Mutating an antibody Fv against Gar1

The target is H/ACA RNA-protein complex protein Gar1 from Hadesarchaea archaeon.

Target sequence: MKILGKVLHKGSKGLIIKCTFVPKLGKPVFDGRKRRVGEISDIFGPTTEPYAVIKTASEIDPSNLLGSTIYYEEEGVEKRRK

Starting heavy (HC) and light (LC) chains, each numbered sequentially: VH: EVQLQESGPSLVKPSQTLSLTCSVTGDSVTNDAWSWIRKFPGNKLEYMGYIDLDGKTYYHPSLKSRISITRDTSKNQYYLQLNSVTTEDTATYYCASSLLSVWGAGTTVTVSS VL: DIVLTQSPATLSVTPGDSVSLSCRASQSVGSFLHWYQQKSHESPRLLIKYASTLESGIPSRFSGSGSGTDFTLSINSVETEDFGMYFCQQDYSTSYTFGGGTKLEIK

In silico complex, binder last:
């Protein structure tokens, strides 16, 4: 898991995150408990300062995620030798 | 592959502190949220608490005054402390990853005079 | 605390039978409900995550359904290695809880 970024605020289409890297659309995102709390629904801004919109899972109150760290599952969490 | 192994005493006297270690291999202790669970005689499971990706802790309210969960990134371990134990704390203790997807083998702790 | 009530407490079946195990939550947990198997002298094993997603390496005869308060674990054509305890667990709240379990035993 790597840090996608902190939730800045609630936008009209979902939560807004200033990202530490450019994520992929549709990928799931996770909270500090490593629960799946939503998915990336949009990406905007320059490649040097990317932002993402998170569509939260329906059972999650988006306001509970404000200011929290959002995690992104990186490729090959456990690197295989072969 | 992630593997978990509990270690610590098998016998603790009442009023003492139970201290257990979970050794994590195959991943960094900072890459997941880590849990402690216990199974009482009679097959009842109790979730004790977790330490999350940010290092923040949650403790079950019934244990909150007695429990501490910490981690050590240099040793790749996380720990359970349970203060002021009684015979009611006799159980098999498990460490587990997030979603409780990977479990340790469990360690049986008996609290007895 | 969110109480998870599993039924039946014991289910006696012959290998080859298909079965359903119930877990009912005292309040909605959305899809944050997970199923575990525990055989004698073993640690629990995750079977189903998020109500219906099969964990990698788990046989396809296991499936999960439901959302909110009513959840079902189904085993299509029980095999001899499937006998043991089954638990549901919720992580919707920070106070994670387990159900009391269902024992699946040979008839």
């Amino acid at each position: 898991m790597k840090i996608l970024g902190k939730v800045l605020h609630k936008g009209s289409k979902g939560l807004i995150i200033k990202c530490t890297f450019v994520p992929k659309l549709g990928k799931p995102v996770f909270d500090g408990r490593k629960r799946r709390v939503g998915e990336i629904s949009d990406i905007f801004g320059p490649t040097t300062e990317p932002y993402a919109v998170i569509k939260t899972a329906s059972e999650i109150d988006p306001s509970n995620l404000l200011g929290s760290t959002i995690y992104y599952e990186e490729e090959g969490v456990e690197k295989r030798r072969k | 592959e992630v593997q978990l192994q509990e270690s610590g005493p098998s016998l603790v006297k009442p009023s003492q502190t139970l201290s257990l270690t979970c050794s994590v291999t195959g991943d960094s202790v900072t890459n997941d949220a880590w849990s402690w669970i216990r199974k009482f005689p009679g097959n009842k499971l109790e979730y004790m608490g977790y330490i999350d990706l940010d290092g923040k802790t949650y403790y079950h309210p019934s244990l909150k005054s007695r429990i501490s969960i910490t981690r050590d990134t240099s040793k790749n371990q996380y720990y359970l402390q349970l203060n002021s134990v009684t015979t009611e704390d006799t159980a098999t203790y498990y460490c587990a990853s997030s979603l409780l997807s990977v479990w340790g083998a469990g360690t049986t702790v008996t609290v007895s005079s | 605390d969110i109480v998870l009530t599993q039924s039946p407490a014991t289910l006696s079946v012959t290998p080859g039978d298909s079965v359903s195990l119930s877990c009912r939550a005292s309040q909605s947990v959305g899809s944050f409900l997970h199923w575990y198997q525990q055989k004698s002298h073993e640690s629990p094993r995750l079977l189903i995550k998020y109500a219906s997603t099969l964990e990698s390496g788990i046989p396809s005869r296991f499936s999960g359904s439901g959302s909110g308060t009513d959840f079902t674990l189904s085993i299509n054509s029980v095999e001899t290695e499937d006998f043991g305890m089954y638990f549901c667990q919720q992580d919707y709240s920070t106070s994670y809880t387990f159900g009391g379990g269902t024992k699946l035993e040979i008839k």

Every structure and outcome here comes from computational prediction rather than an assay.

1. Problem: Do HC Ser98Tyr, LC Phe32Leu and LC Tyr50Arg give better predicted affinity than the parent sequence, our best design so far? Solution: No, far poorer. In the parent, HC Ser98 rests against Gar1 Lys34, LC Phe32 against Gar1 Arg35, Glu59 and Ile60, and LC Tyr50 against Gar1 Arg36, whose backbone it hydrogen-bonds. The candidate has no reliable placement. Adding arginine beside this basic loop may cause repulsion, but the mutations cannot be judged separately.

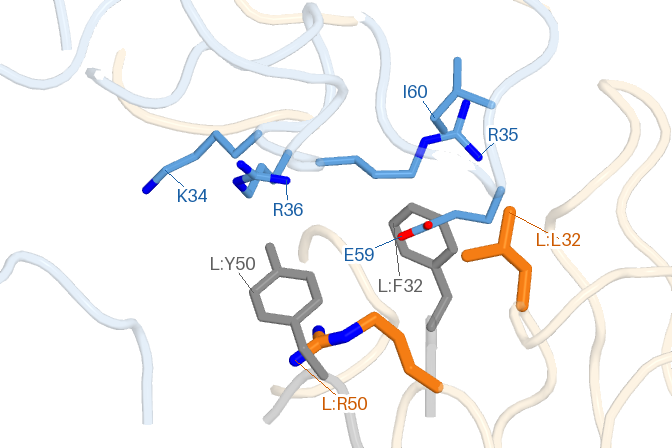
LC Phe32Leu and Tyr50Arg near Gar1 Lys34, Arg35, Arg36, Glu59 and Ile60, with old side chains gray, new ones orange and target residues blue. In every panel, a dashed line is a polar contact in that particular model; some don't hold up in repeat predictions, and the text doesn't count them.

2. Problem: Do HC Leu53Glu, LC Asp91Tyr and LC Ser93Ala make a better binder? Solution: No, a much worse one is predicted, with no dependable pose. HC Leu53 normally lies against Gar1 Gly32 and Tyr71, a contact that charged glutamate may suit poorly. In CDR-L3, the backbones of Asp91 and Ser93 hydrogen-bond to Gar1 Arg33, and Asp91 also bonds to Arg35. New side chains could disturb that loop's shape.

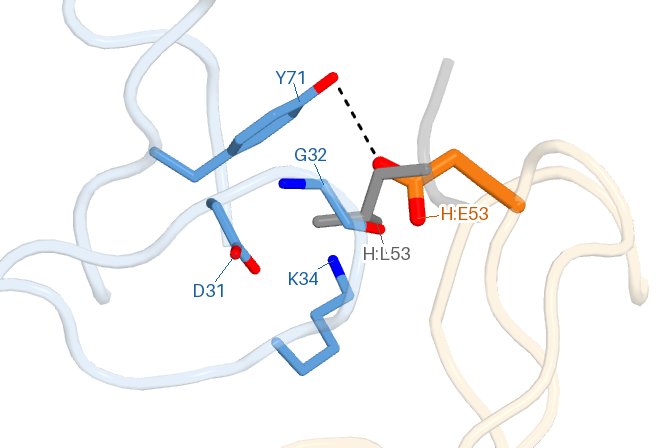
HC Leu53Glu with Gar1 Asp31, Gly32, Lys34 and Tyr71.

3. Problem: What is the predicted effect of HC Ala33Phe, Asp52Met and Lys56Gly on binding? Solution: Negative. Phe33 keeps alanine's contact with Gar1 Arg33, Met52 reaches Arg33 as well as Gly32, and position 56 still has no stable partner. However, HC Leu53 loses its backbone hydrogen bond and packing with Gar1 Gly32, and HC Asp54 loses its bond to Gar1 Tyr71. The added bulk may displace CDR-H2.

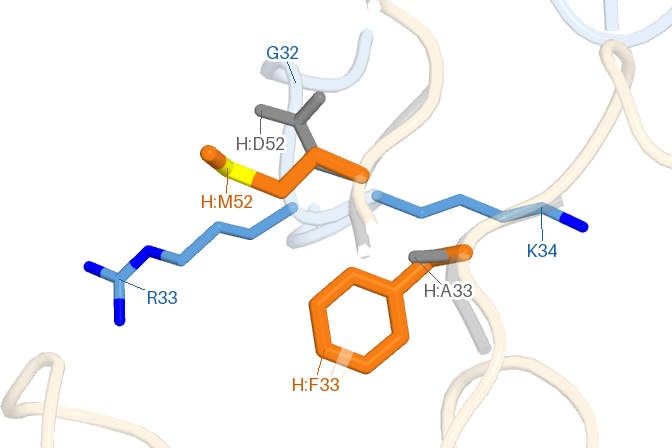
HC Ala33Phe and Asp52Met with Gar1 Gly32, Arg33 and Lys34.

4. Problem: Do LC Ser31Thr, Tyr50Phe and Asp91Pro improve on the parent's predicted affinity? Solution: No, it is far poorer, and the docking is uncertain. All three alter hydrogen-bonding residues: Ser31 bonds to Gar1 Glu59, Tyr50 to the Arg36 backbone, and Asp91 to Arg33 and Arg35. Phenylalanine lacks tyrosine's hydroxyl and proline constrains the backbone, so either could contribute.

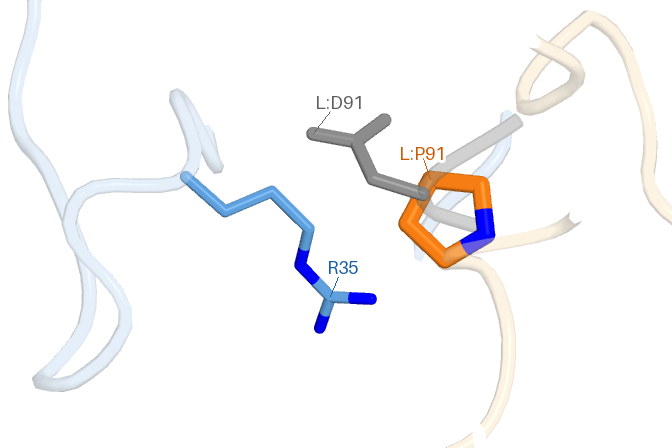
LC Asp91Pro beside Gar1 Arg35.

5. Problem: Do HC Ala33Trp, LC Ser31Tyr and LC Asp91Gln make a better binder? Solution: No, the prediction is much worse, with no trustworthy complex. Large rings replace small residues that meet Gar1 Arg33 and Glu59, which may crowd the interface. Glutamine also removes a negative charge beside Gar1 Arg35.

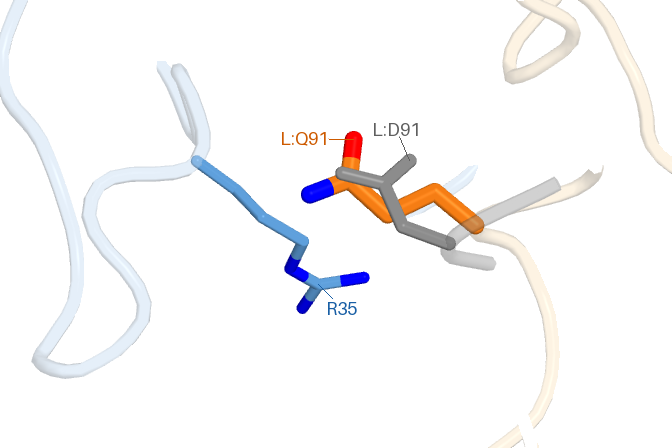
LC Asp91Gln beside Gar1 Arg35, with the candidate overlaid on the parent's pose.

6. Problem: How do HC Ala33Phe, LC Asp91Ala and LC Tyr92Lys affect predicted binding? Solution: Very negatively, leaving no clear binding mode. The parent's LC Asp91 and Tyr92 both hydrogen-bond to Gar1 Arg35 through their backbones, and the candidate swaps a negative charge there for a positive one. Every Asp91 replacement so far accompanies a large loss, suggesting that aspartate matters, though none is tested alone.

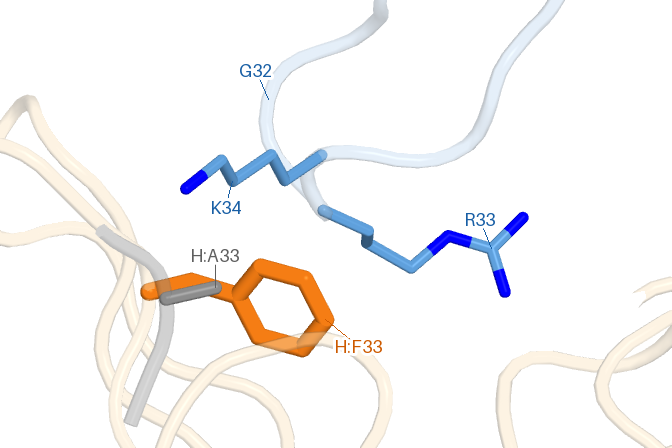
HC Ala33Phe near Gar1 Gly32, Arg33 and Lys34, with the candidate overlaid on the parent's pose.

7. Problem: Do HC Asn31Ser, LC Phe32Val and LC Thr94Ile give better predicted affinity than the parent? Solution: No, about equal affinity. The pose shifts. HC Ser31 gains a backbone hydrogen bond to Gar1 Lys34, LC Val32 keeps only Glu59 among phenylalanine's partners, and LC Ile94 merely grazes Gar1 Asn64. New HC bonds to Gar1 Thr69 and Arg33 may be offset by lost LC bonds to Glu59 and Arg36, and by HC Lys56 nearing Gar1's like-charged Lys6.

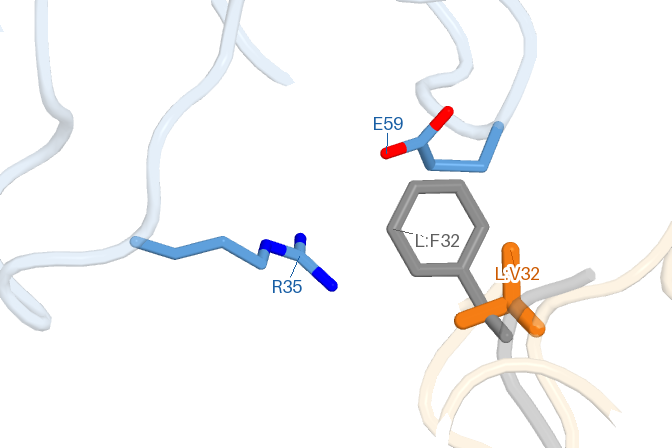
LC Phe32Val with Gar1 Arg35 and Glu59, with the parent overlaid on the new pose.

8. Problem: Does LC Phe32Leu alone make a better binder? Solution: Yes, it is predicted to, and it becomes the parent sequence. Leucine keeps the Gar1 Glu59 contact but gives up Arg35 and Ile60, while LC Ser31 and Tyr50 each lose a hydrogen bond. Meanwhile, HC Asn31 and Leu53 engage Gar1 Lys34, and HC Ser98 trades its Lys34 contact for a bond to the Arg33 backbone. The smaller side chain may let the heavy chain seat better. Candidate 1's loss therefore probably involves its other mutations.

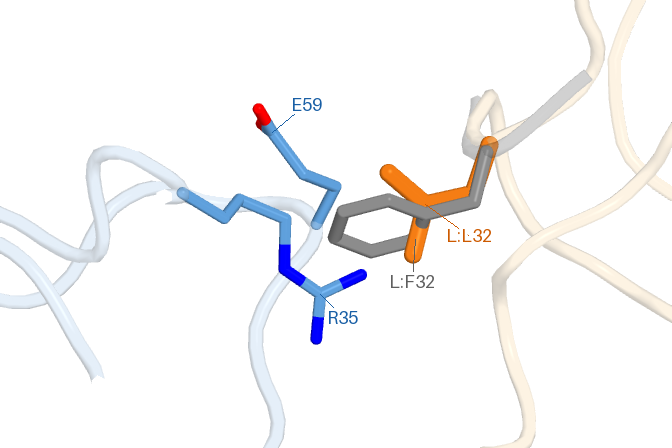
LC Phe32Leu with Gar1 Arg35 and Glu59, with the earlier binder overlaid on the new pose.

9. Problem: What is the predicted effect of HC Ala33Val, LC Thr94Val and LC Tyr96His? Solution: Positive, and all three carry forward. HC Val33 touches Gar1 Lys34 as well as Arg33, LC Val94 newly packs against Arg33, and LC His96 keeps tyrosine's hydrogen bond to Arg33 without its packing. As the pose shifts, HC Tyr58 meets Arg33 and HC Tyr50 switches from packing to hydrogen bonding with it. HC Ser98 now bonds to Lys34 instead of Arg33, and HC Asn31 lets go. Compact nonpolar groups plausibly suit the carbon stems of these basic residues, but the credit is shared.

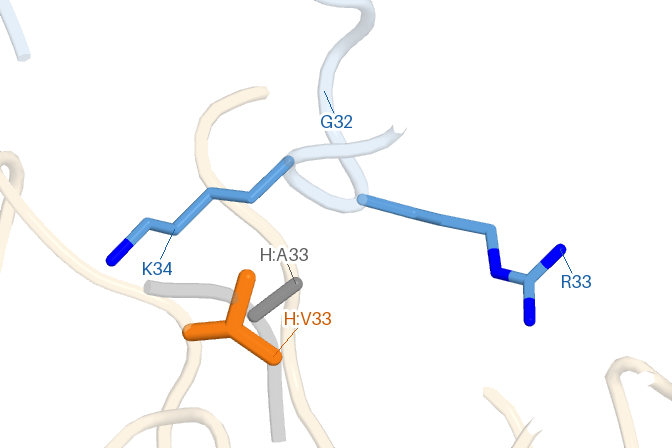
HC Ala33Val with Gar1 Gly32, Arg33 and Lys34.

10. Problem: Does LC Ser56Asp give better predicted affinity than the new parent? Solution: No, about equal, so the parent stays. Neither serine nor aspartate makes a lasting target contact from this CDR-L2 position, so the extra charge probably has little to act on.

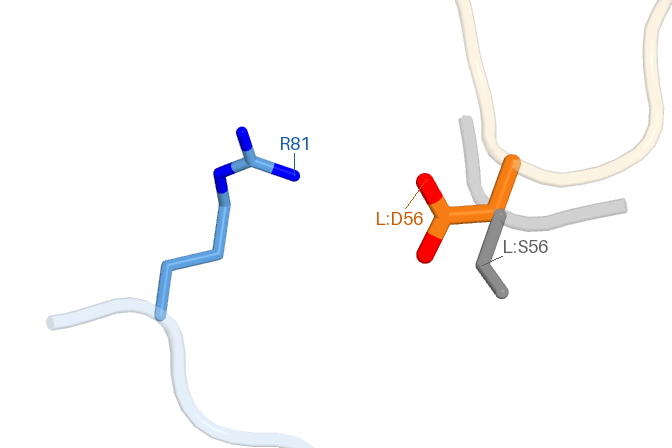
LC Ser56Asp with Gar1 Arg81.

11. Problem: Do HC Thr57Ile, HC Ser98Gly and LC Ser56Asp make a better binder? Solution: Yes, by prediction they do, and this candidate becomes the parent. HC position 57 and LC position 56 have no stable target contact before or after. HC Gly98 gives up serine's hydrogen bond and only brushes Gar1 Lys34. Yet the pose shifts, bringing HC Tyr50 against Gar1 Arg33, LC Leu32 against Arg35, and the LC Ser31 backbone into a bond with Glu59. Ser56Asp is neutral alone, which points toward the HC pair, perhaps through making room or reshaping the loops.

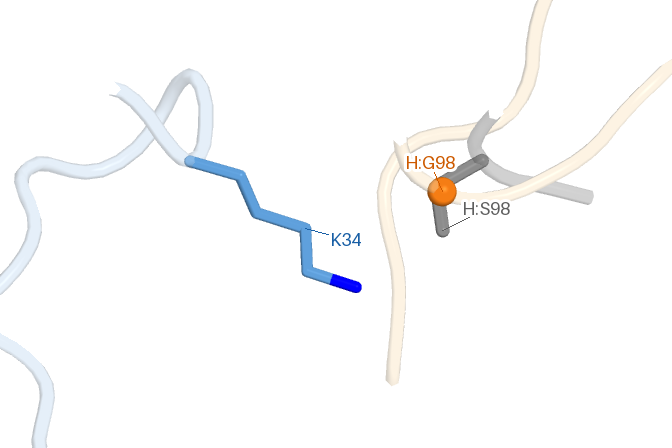
HC Ser98Gly beside Gar1 Lys34.

12. Problem: How do HC Asp52Gly, HC Leu53Ser and LC Gly30Arg affect predicted binding? Solution: Very negatively, and no convincing pose emerges. In the parent, HC Asp52 lies against Gar1 Gly32 and Arg33, while Leu53 covers Gly32, Lys34 and Tyr71. Shrinking both probably strips away that packing. LC Gly30 only skims Gar1 Glu59, and arginine's role there is unclear.

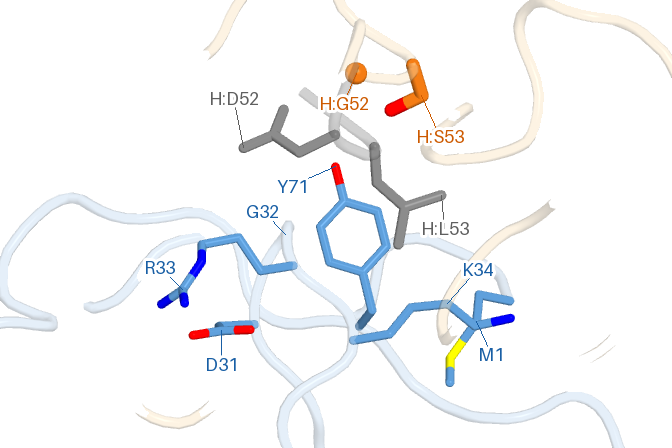
HC Leu53Ser and Asp52Gly near Gar1 Gly32, Arg33, Lys34 and Tyr71, with the candidate overlaid on the parent's pose.

13. Problem: Do HC Asp52Tyr, HC Asp54Trp and LC Ser93Gln improve on the parent's predicted affinity? Solution: No, it is far poorer, with no reliable placement. HC Asp54 normally hydrogen-bonds to Gar1 Tyr71, and the LC Ser93 backbone to Arg33. Replacing both CDR-H2 aspartates with aromatics adds bulk and removes negative charge near a basic loop, and either could hurt.

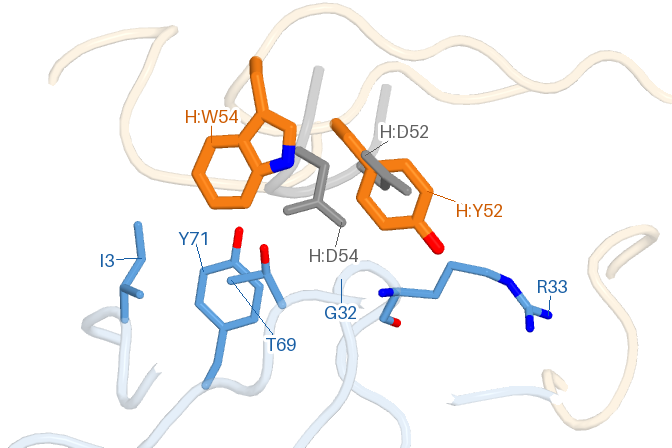
HC Asp54Trp and Asp52Tyr near Gar1 Gly32, Arg33, Thr69 and Tyr71, with the candidate overlaid on the parent's pose.

14. Problem: Does HC Leu99Ile make a better binder? Solution: No, it is predicted to be about the same, and the parent stays. Both isomers make only glancing contact with Gar1 Lys34 from CDR-H3. LC Tyr92 gains a backbone hydrogen bond to Gar1 Arg33, without evident benefit.

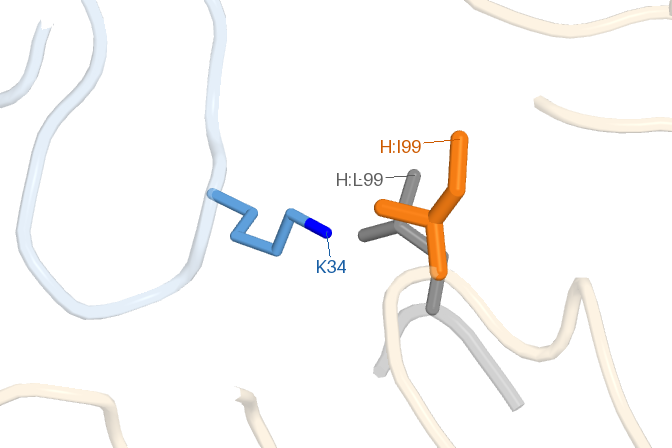
HC Leu99Ile beside Gar1 Lys34.

15. Problem: What is the predicted effect of HC Asp52Glu, HC Leu53Tyr and LC Ser93Arg? Solution: Strongly negative, with no dependable pose. Glutamate keeps the charge but is longer, tyrosine enlarges the residue that meets Gar1 Gly32 and Tyr71, and arginine puts positive charge near Gar1 Arg33. Together with the earlier candidates, this suggests CDR-H2 needs a close fit.

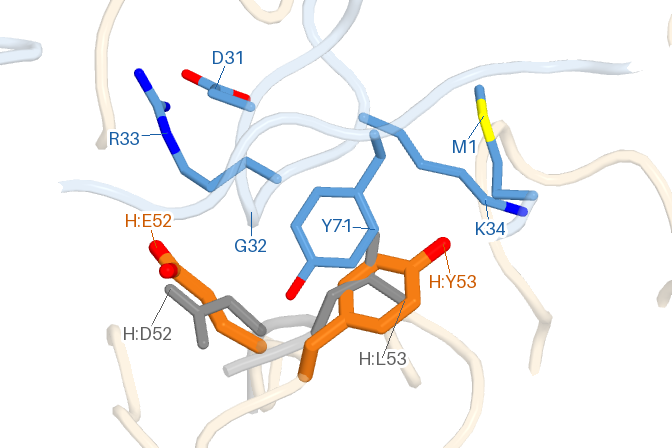
HC Leu53Tyr and Asp52Glu with Gar1 Gly32, Arg33, Lys34 and Tyr71.

The best design is candidate 11, with a confidently modelled interface and far better predicted binding than the start. It carries HC Ala33Val, Thr57Ile and Ser98Gly, plus LC Phe32Leu, Ser56Asp, Thr94Val and Tyr96His.

Final sequence: VH: EVQLQESGPSLVKPSQTLSLTCSVTGDSVTNDVWSWIRKFPGNKLEYMGYIDLDGKIYYHPSLKSRISITRDTSKNQYYLQLNSVTTEDTATYYCASGLLSVWGAGTTVTVSS VL: DIVLTQSPATLSVTPGDSVSLSCRASQSVGSLLHWYQQKSHESPRLLIKYASTLEDGIPSRFSGSGSGTDFTLSINSVETEDFGMYFCQQDYSVSHTFGGGTKLEIK

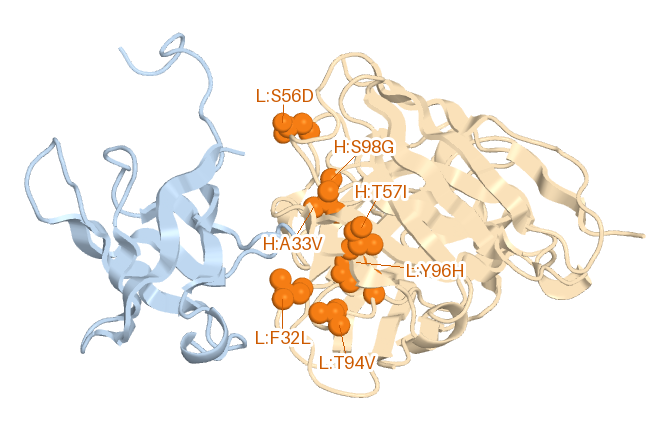
The final complex, with Gar1 pale blue, the antibody pale orange and side chains that differ from the start as orange spheres.

The predictions favor a binder that wraps Gar1's loop from Gly32 to Arg36. Gar1 Arg33 is the hub, taking packing from HC Val33, Tyr50 and Tyr58 and LC Val94, and hydrogen bonds from HC Tyr50, LC His96 and the CDR-L3 backbone. Gar1 Lys34 pairs with acidic HC Asp32. Gar1 Gly32 and Tyr71 suit CDR-H2's Asp52, Leu53 and Asp54. On the LC, the predictions favor leucine over phenylalanine at 32, against Gar1 Arg35, and retain Tyr50 along Gar1 Phe30, Arg35 and Arg36, with Ser31 and Tyr92 at Glu59.

They disfavor aromatics at HC 33, changes to HC 52–54, replacement of LC Asp91 or Ser93, and new positive charges near the basic loop. Those warnings all come from combined mutations, so each is tentative for any single position.